# Minibinder variants against pyrrolidone-carboxylate peptidase

The target was pyrrolidone-carboxylate peptidase from Lactobacillus johnsonii.

Target sequence: MKILVTGFDPFGGDKINPAIEAVKRLPAEINGAEIIKLEIPTVFNKSAEVVKKAIEKEKPDYVLNVGQAGGRFGLTPERVAININDGRIPDNEGYQPLGEPIHEDGETAYFTQLPIKAEAKAIRDAGLPASVSNTAGTYVCNHIMYQVQYMRDKEFPNIKAGFIHIPFLPEQVVNRPNTPSMALGDIVKGLTAALSAIVERDGKGDIKAVEGANH

Starting binder sequence: MSKLGIDVDKDDDEEILEKVLEFIKNNKKNERLLFKLYFFLAYQEFGYYGGYPYDDYDYFDYSYFGLDIDKKYTAKEILEKMEEAAQ

Predicted structure:
């Protein structure tokens, strides 16, 4: 089994992105699965081109995209990607879409094939906060999640794909009072637990758990 | 009764999201505004609102919809705003 795991490069004036830093530190093998690591640009469309080439080359069974969502208290597997690019800031190449579809012929949204409830449970069992998120935003993270789902729908129907957000590192928030963070070693531990759960649930679907909000 | 066919007391989060997204699909002329309300709903009801730089709701003035970003709303209240925005 092969799992392609991606992390974004730094963006928005930050000097690091915990996504790629955590991905670089993952074991080469988790629960019997080979982990293929890939850094992707914080650039609309180009990130998808890079991931597509890696899918064609490596032919993974699973794709897990990893990105940072500052302000979150734990790791958050994402349920859904929506067909919109709407960037609060420009990407690393200066492009700032303002309410544009990602693909005019794509679905309004795509749901993950990953066992996100099992992922969240595995992360919590490892002693780390986690919950299922119902929005990956409208910037590069939602974009790549949607793009991989679109590729799956149109060209690679046998892959299973999804996204997980990670919080800030402590060093990113030393001057930002009341801002949550998680040490890089704990993020790697949490991602390892999530990936192990993905492997364990292969061919079984997701578990049943209460992971949504009702208010 | 919601025009969306959503029962907030019975439908789980995935069912609510699927119905909301189908509503947006069927109201393309208002799609951008409806995605803003979807974003607000998803962060208010189904997940933690994110921080810098990913969240679009700090950029958008939700008072346009009569919504206060610092208040908590029920799913029903936000769904009513979506129905109004689609008219």

Every structure and binding outcome described here was predicted by computer rather than measured.

## 1. p.Asp13Glu, p.Phe35Tyr and p.Phe46Tyr

In the binder, Asp13 of helix 1 met target Gly212 and Ala213, Phe35 of helix 2 lay against Ile82, Ile84 and Thr108, and loop residue Phe46 touched Asn134. Predicted affinity for this candidate stayed about the same, so the starting design remained the parent sequence.

Glu13 reached target Arg79 and Asn134, and both tyrosines hydrogen-bonded to the target backbone. Contacts lost at binder Phe39 and Gly51 may have offset these gains.

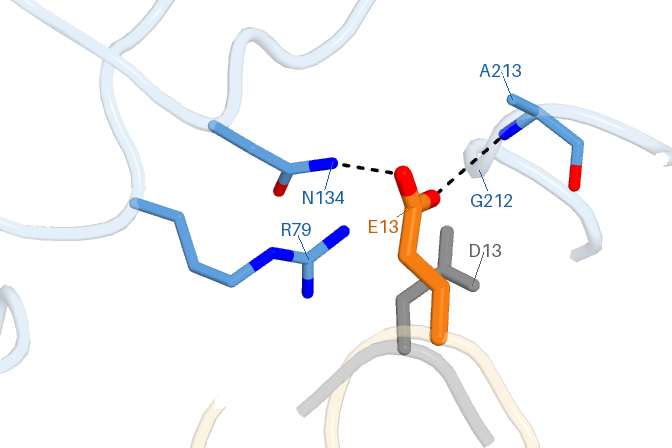
The p.Asp13Glu site, with the old side chain gray, the new one orange, and target Arg79, Asn134, Gly212 and Ala213 blue. Dashes in these pictures mark polar contacts in a single prediction; the discussion ignores those that don't recur across predictions.

## 2. p.Phe35Ser

Serine replaced the binder ring that covered target Ile82, Ile84 and Thr108. The prediction placed this candidate below the parent sequence. No reliable pose emerged, but a small polar side chain would presumably cover those isoleucines poorly.

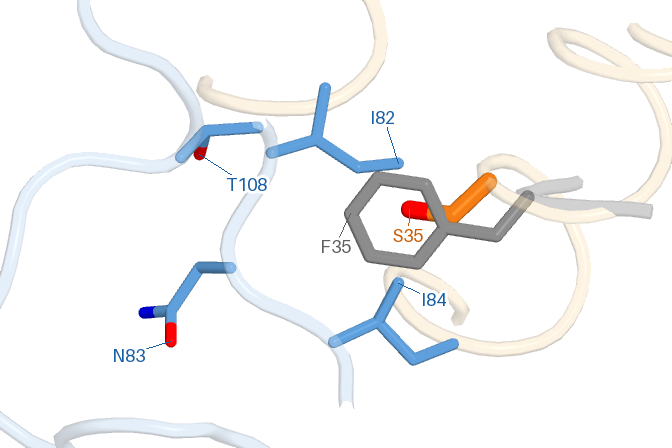
The p.Phe35Ser site with target Ile82, Asn83, Ile84 and Thr108.

## 3. p.Gly47Leu

Gly47, in the binder loop, had no consistent target partner. Leucine left modelled binding essentially where it was, and was not kept. It found no steady partner either, and the binder shifted, trading contacts elsewhere in what seemed an even exchange.

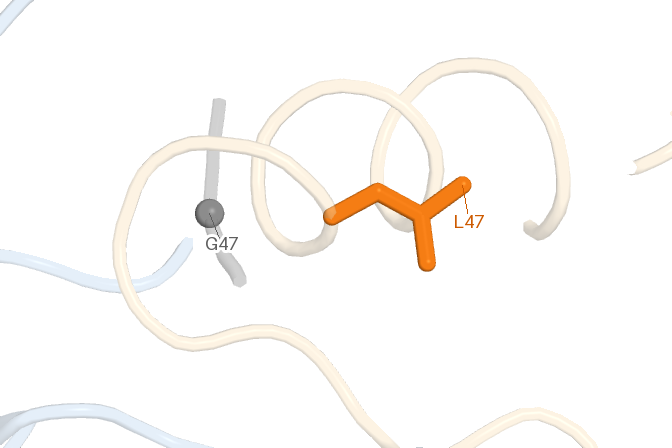
The p.Gly47Leu site, with the old binder overlaid on the new pose and no target residue near enough to draw.

## 4. p.Glu14Asp

Glu14, on binder helix 1, only grazed target Arg79. The aspartate variant was predicted to bind less strongly than the parent sequence. Its placement was uncertain; shorter reach may have mattered, though so faint a contact hardly explained the loss.

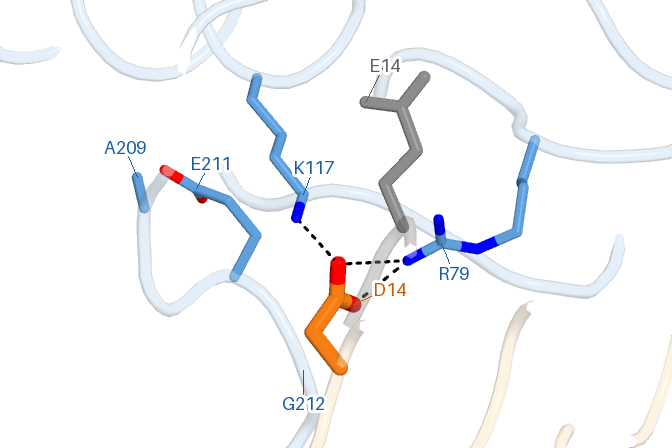
Overlaid poses at p.Glu14Asp, with target Arg79, Lys117 and Glu211.

## 5. p.Leu17Gln, p.Tyr54Val and p.Tyr59Ile

Leu17 of binder helix 1 touched target Asn134. In the binder loop, Tyr54 nestled among target Phe11, Gln68, Tyr139 and Cys141, while Tyr59 leaned on Arg88. Computed binding was far weaker than that of the parent sequence, with no dependable pose. Losing aromatic surface was a plausible cause, but no single mutation could be blamed.

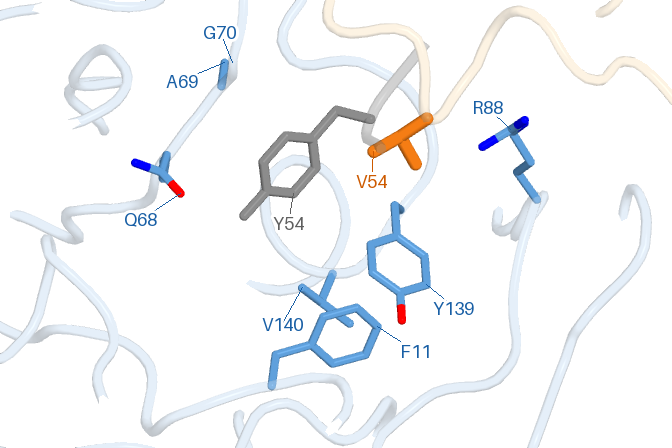
The p.Tyr54Val site with target Phe11, Gln68, Arg88 and Tyr139.

## 6. p.Phe35Tyr, p.Lys36Leu and p.Pro53Tyr

Binder Phe35 covered the target's Ile82 patch, its helix neighbor Lys36 formed a salt bridge with target Asp86, and loop residue Pro53 rested against target Phe11 and Ile89. Expected affinity stood far below that of the parent sequence. The binder could not be placed reliably; removing a charge pair while swapping a rigid proline for a bulky ring may have been too disruptive.

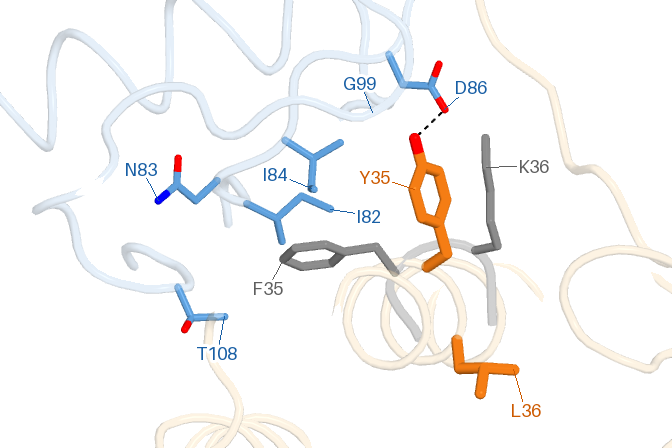
The p.Phe35Tyr and p.Lys36Leu sites with target Ile82, Ile84, Asp86 and Thr108.

## 7. p.Tyr52Asp

Binder loop residue Tyr52 brushed target Gly70, Arg88, Phe168 and Arg176. Predicted affinity went up slightly, and this candidate became the parent sequence.

Asp52 also made only glancing contacts, including one with target Arg88, while binder Tyr48 and Tyr54 gained packing partners. A carboxylate may have suited the nearby positive charge, or the smaller residue may have let the loop settle.

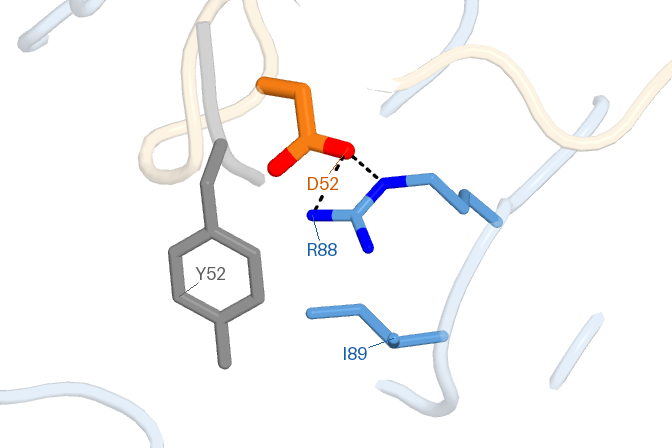
Overlaid poses at p.Tyr52Asp, with target Arg88 and Ile89.

## 8. p.Phe35Tyr, p.Phe39Tyr and p.Asp55Leu

On binder helix 2, Phe35 covered the target's Ile82 patch and Phe39 touched Gly137; loop residue Asp55 paired with target Arg176. Modelling ranked this candidate below the parent sequence.

Tyr35 hydrogen-bonded to the target's Thr108 backbone and Tyr39 to Asp86 and Thr138, while Leu55 met Arg88. However, the salt bridge was gone, the pose moved and binder Asp13 lost its contacts, which together perhaps outweighed the new bonds.

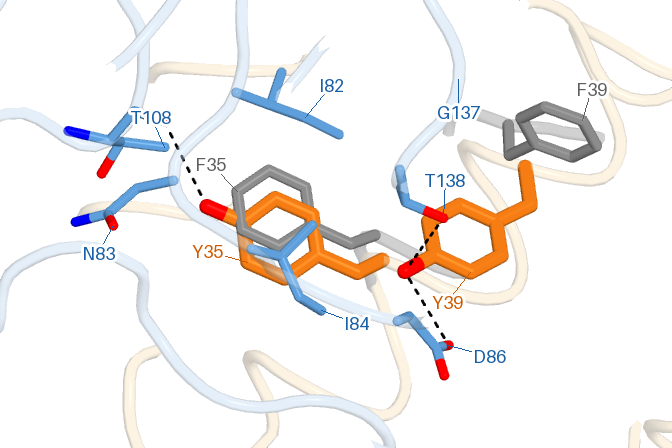
The p.Phe35Tyr and p.Phe39Tyr sites with target Ile82, Asp86, Thr108 and Thr138.

## 9. p.Phe60Tyr

Phe60, in the binder loop, made no lasting target contact. Adding a hydroxyl hardly moved predicted binding, and the parent sequence stayed. Tyr60 hydrogen-bonded to target Asp86, but binder Lys36 lost its salt bridge there, suggesting that one partner had simply replaced another.

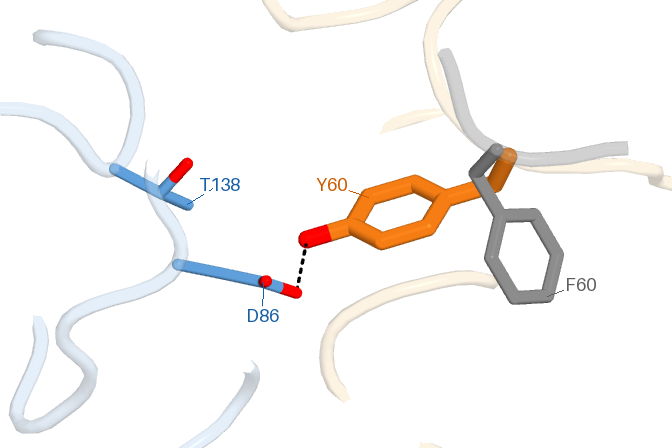
The p.Phe60Tyr site with target Asp86 and Thr138.

## 10. p.Ile16His, p.Tyr38His and p.Tyr54Thr

Ile16 of binder helix 1 touched target His215, Tyr38 of helix 2 engaged Ile82 and the Asn134 backbone, and loop residue Tyr54 now lay against Phe11 and Ile89. The variant was expected to bind far less strongly than the parent sequence. No trustworthy pose resulted; hydrophobic packing probably suffered, although the mutations' effects could not be separated.

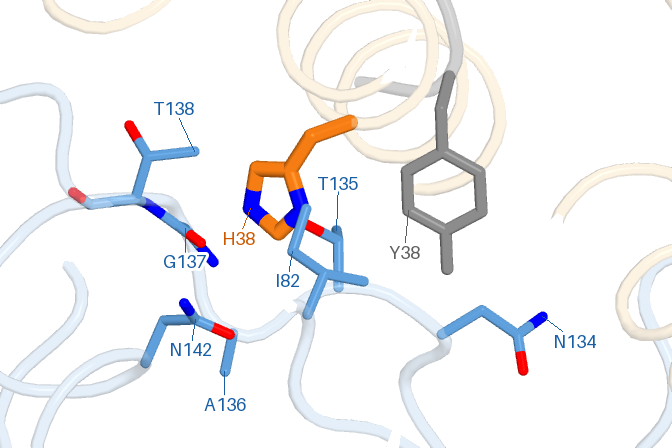
The p.Tyr38His site with target Ile82, Asn134 and Thr135.

## 11. p.Gly50Asn

Binder loop residue Gly50 skimmed target Ala69, Arg72, Ala136 and Gly137. Computed binding with asparagine was on par with that of the parent sequence, which was retained. Asn50 settled against target Arg72, but the shifted binder lost its Glu14 salt bridge to target Arg79, possibly cancelling any benefit.

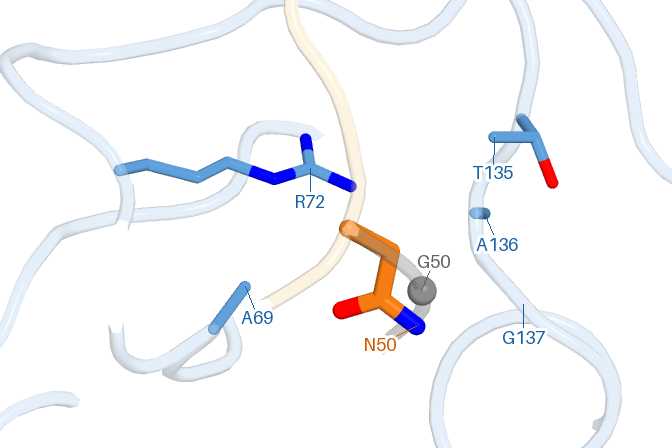
The p.Gly50Asn site with target Ala69, Arg72, Ala136 and Gly137.

## 12. p.Glu31Leu

Glu31, on binder helix 2, made marginal contact with target Thr108. Modelled affinity after the mutation stood below that of the parent sequence. Leu31 packed against that threonine, but the binder moved and its Asp13 let go of target Gly212 and Ala213. The local gain apparently came at the expense of the overall fit.

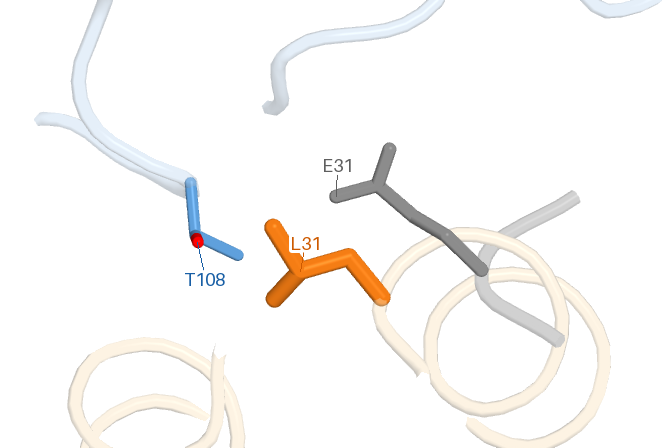
The p.Glu31Leu site with target Thr108.

## 13. p.Glu14Tyr

By now, binder Glu14 formed a salt bridge with target Arg79. Predicted affinity for the tyrosine variant was about unchanged, and it was not carried forward. In a shifted pose, the ring lay against target Arg79 and Phe111. Given the aspartate result, reach may have mattered more here than charge.

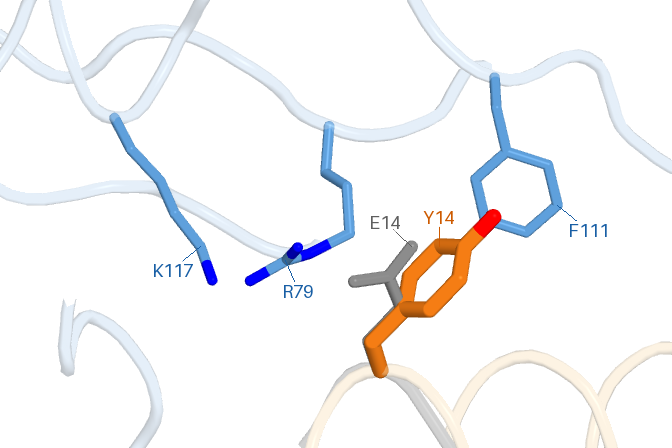
The p.Glu14Tyr site with target Arg79, Phe111 and Lys117.

## 14. p.Phe46Tyr

Binder Phe46, which touched target Asn134, was this time mutated alone. The prediction put the candidate level with the parent sequence, which stayed. Tyr46 contacted target Arg72, Thr76 and Ser133 and hydrogen-bonded to the Val132 backbone. The pose shifted and binder Tyr48 lost target Arg72, so contacts seemed merely redistributed.

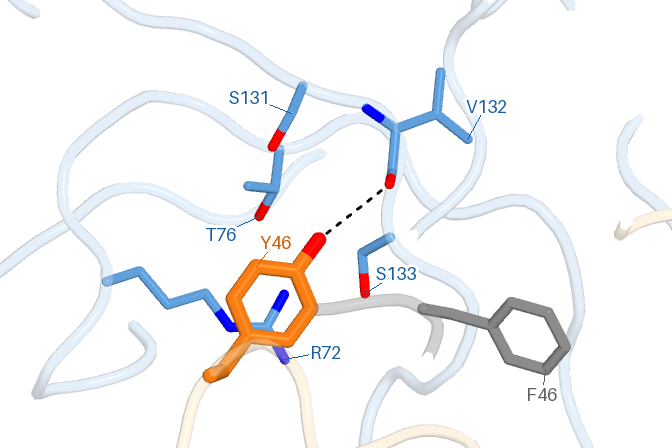
Overlaid poses at p.Phe46Tyr, with target Arg72, Thr76, Val132 and Ser133.

## 15. p.Asp13Glu, p.Leu21Phe and p.Tyr48Asp

On binder helix 1, Asp13 met target Gly212 and Ala213, and Leu21 touched Ala109 and Phe111. Binder loop residue Tyr48 lay against target Arg72, Thr76 and Ser133 and hydrogen-bonded to Ser131. Together, the mutations pushed predicted binding sharply upward, giving a new parent sequence.

Glu13 formed a salt bridge with target Arg79 and a hydrogen bond with Asn134. Phe21 spread across target Val80, Ile82, Thr108, Ala109 and Phe111. Asp48 hydrogen-bonded to target Ser133, Asn134 and Thr135, including backbone groups.

The larger ring probably filled a hydrophobic surface, while the compact carboxylate suited a stretch rich in hydrogen-bond donors. None was tested alone, and p.Asp13Glu had brought no net gain in candidate 1, so the credit belonged to the combination.

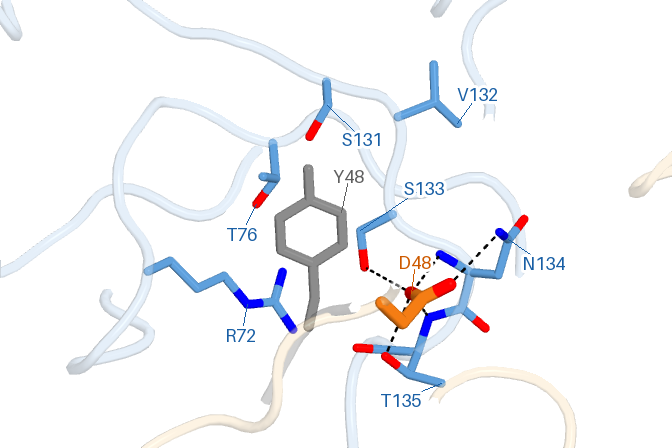
The p.Tyr48Asp site with target Arg72, Ser131, Ser133, Asn134 and Thr135.

## 16. p.Glu31Leu

This mutation recurred in the new parent sequence, where binder Glu31 still only grazed target Thr108. The variant was again predicted to bind less strongly. Leu31 merely brushed target Asn83, Ile84 and Pro101, and the displaced binder lost salt bridges to Arg79 and Glu107. Both attempts suggested that leucine here disturbed the binder's seating.

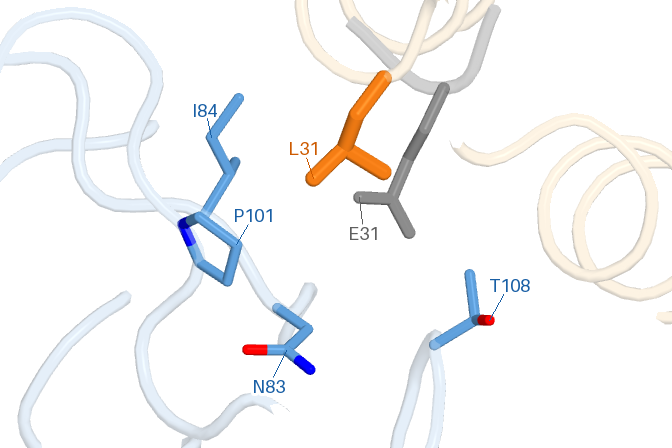
The p.Glu31Leu site with target Asn83, Ile84, Pro101 and Thr108.

## 17. p.Glu18Arg

Glu18, on binder helix 1, rested against target Phe111. Computed binding with arginine was slightly stronger than that of the parent sequence, and the mutation was kept. Arg18 touched the same ring. Arginine can interact favorably with aromatic faces, but the unchanged contacts did not explain the gain.

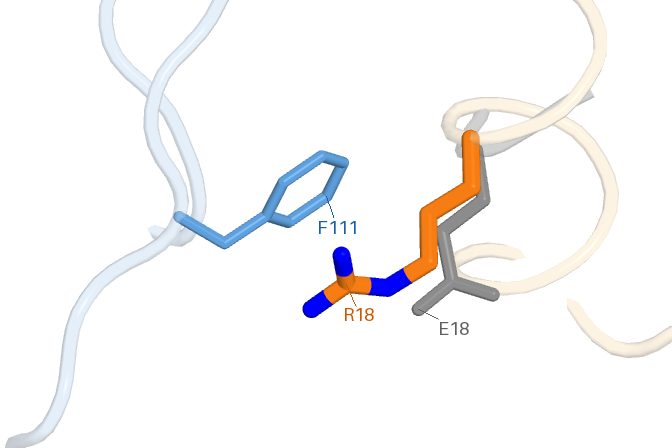
The p.Glu18Arg site with target Phe111.

## What the predictions favored

Candidate 17 was the best overall, with far stronger predicted binding than the starting design. It carried p.Asp13Glu, p.Glu18Arg, p.Leu21Phe, p.Tyr48Asp and p.Tyr52Asp.

Final binder sequence: MSKLGIDVDKDDEEEILRKVFEFIKNNKKNERLLFKLYFFLAYQEFGDYGGDPYDDYDYFDYSYFGLDIDKKYTAKEILEKMEEAAQ

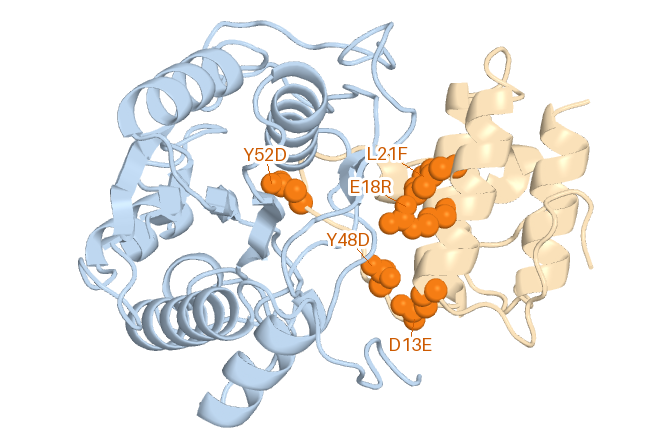
The final complex, with the target pale blue, the binder pale orange and side chains differing from the start as orange spheres.

The predictions favored aromatic binder residues at 21, 35, 38 and 39 around target Ile82, plus Tyr54 against target Phe11, Ile89 and Tyr139. Complementary charges bordered this packing: binder Glu13 and Glu14 faced target Arg79, Lys25 faced Glu107, and Lys36 faced Asp86. In the binder loop, aspartate at 48 engaged target Ser133 through Thr135 as part of the most favorable combination. Aspartate at binder position 52 and arginine at 18 each added a little.

On the binder, the predictions argued against serine at 35, aspartate at 14 and leucine at 31, and against combinations that stripped interface tyrosines or replaced salt-bridging residues with leucine. Extra hydroxyl hydrogen bonds offered no predicted advantage when established contacts were lost in exchange.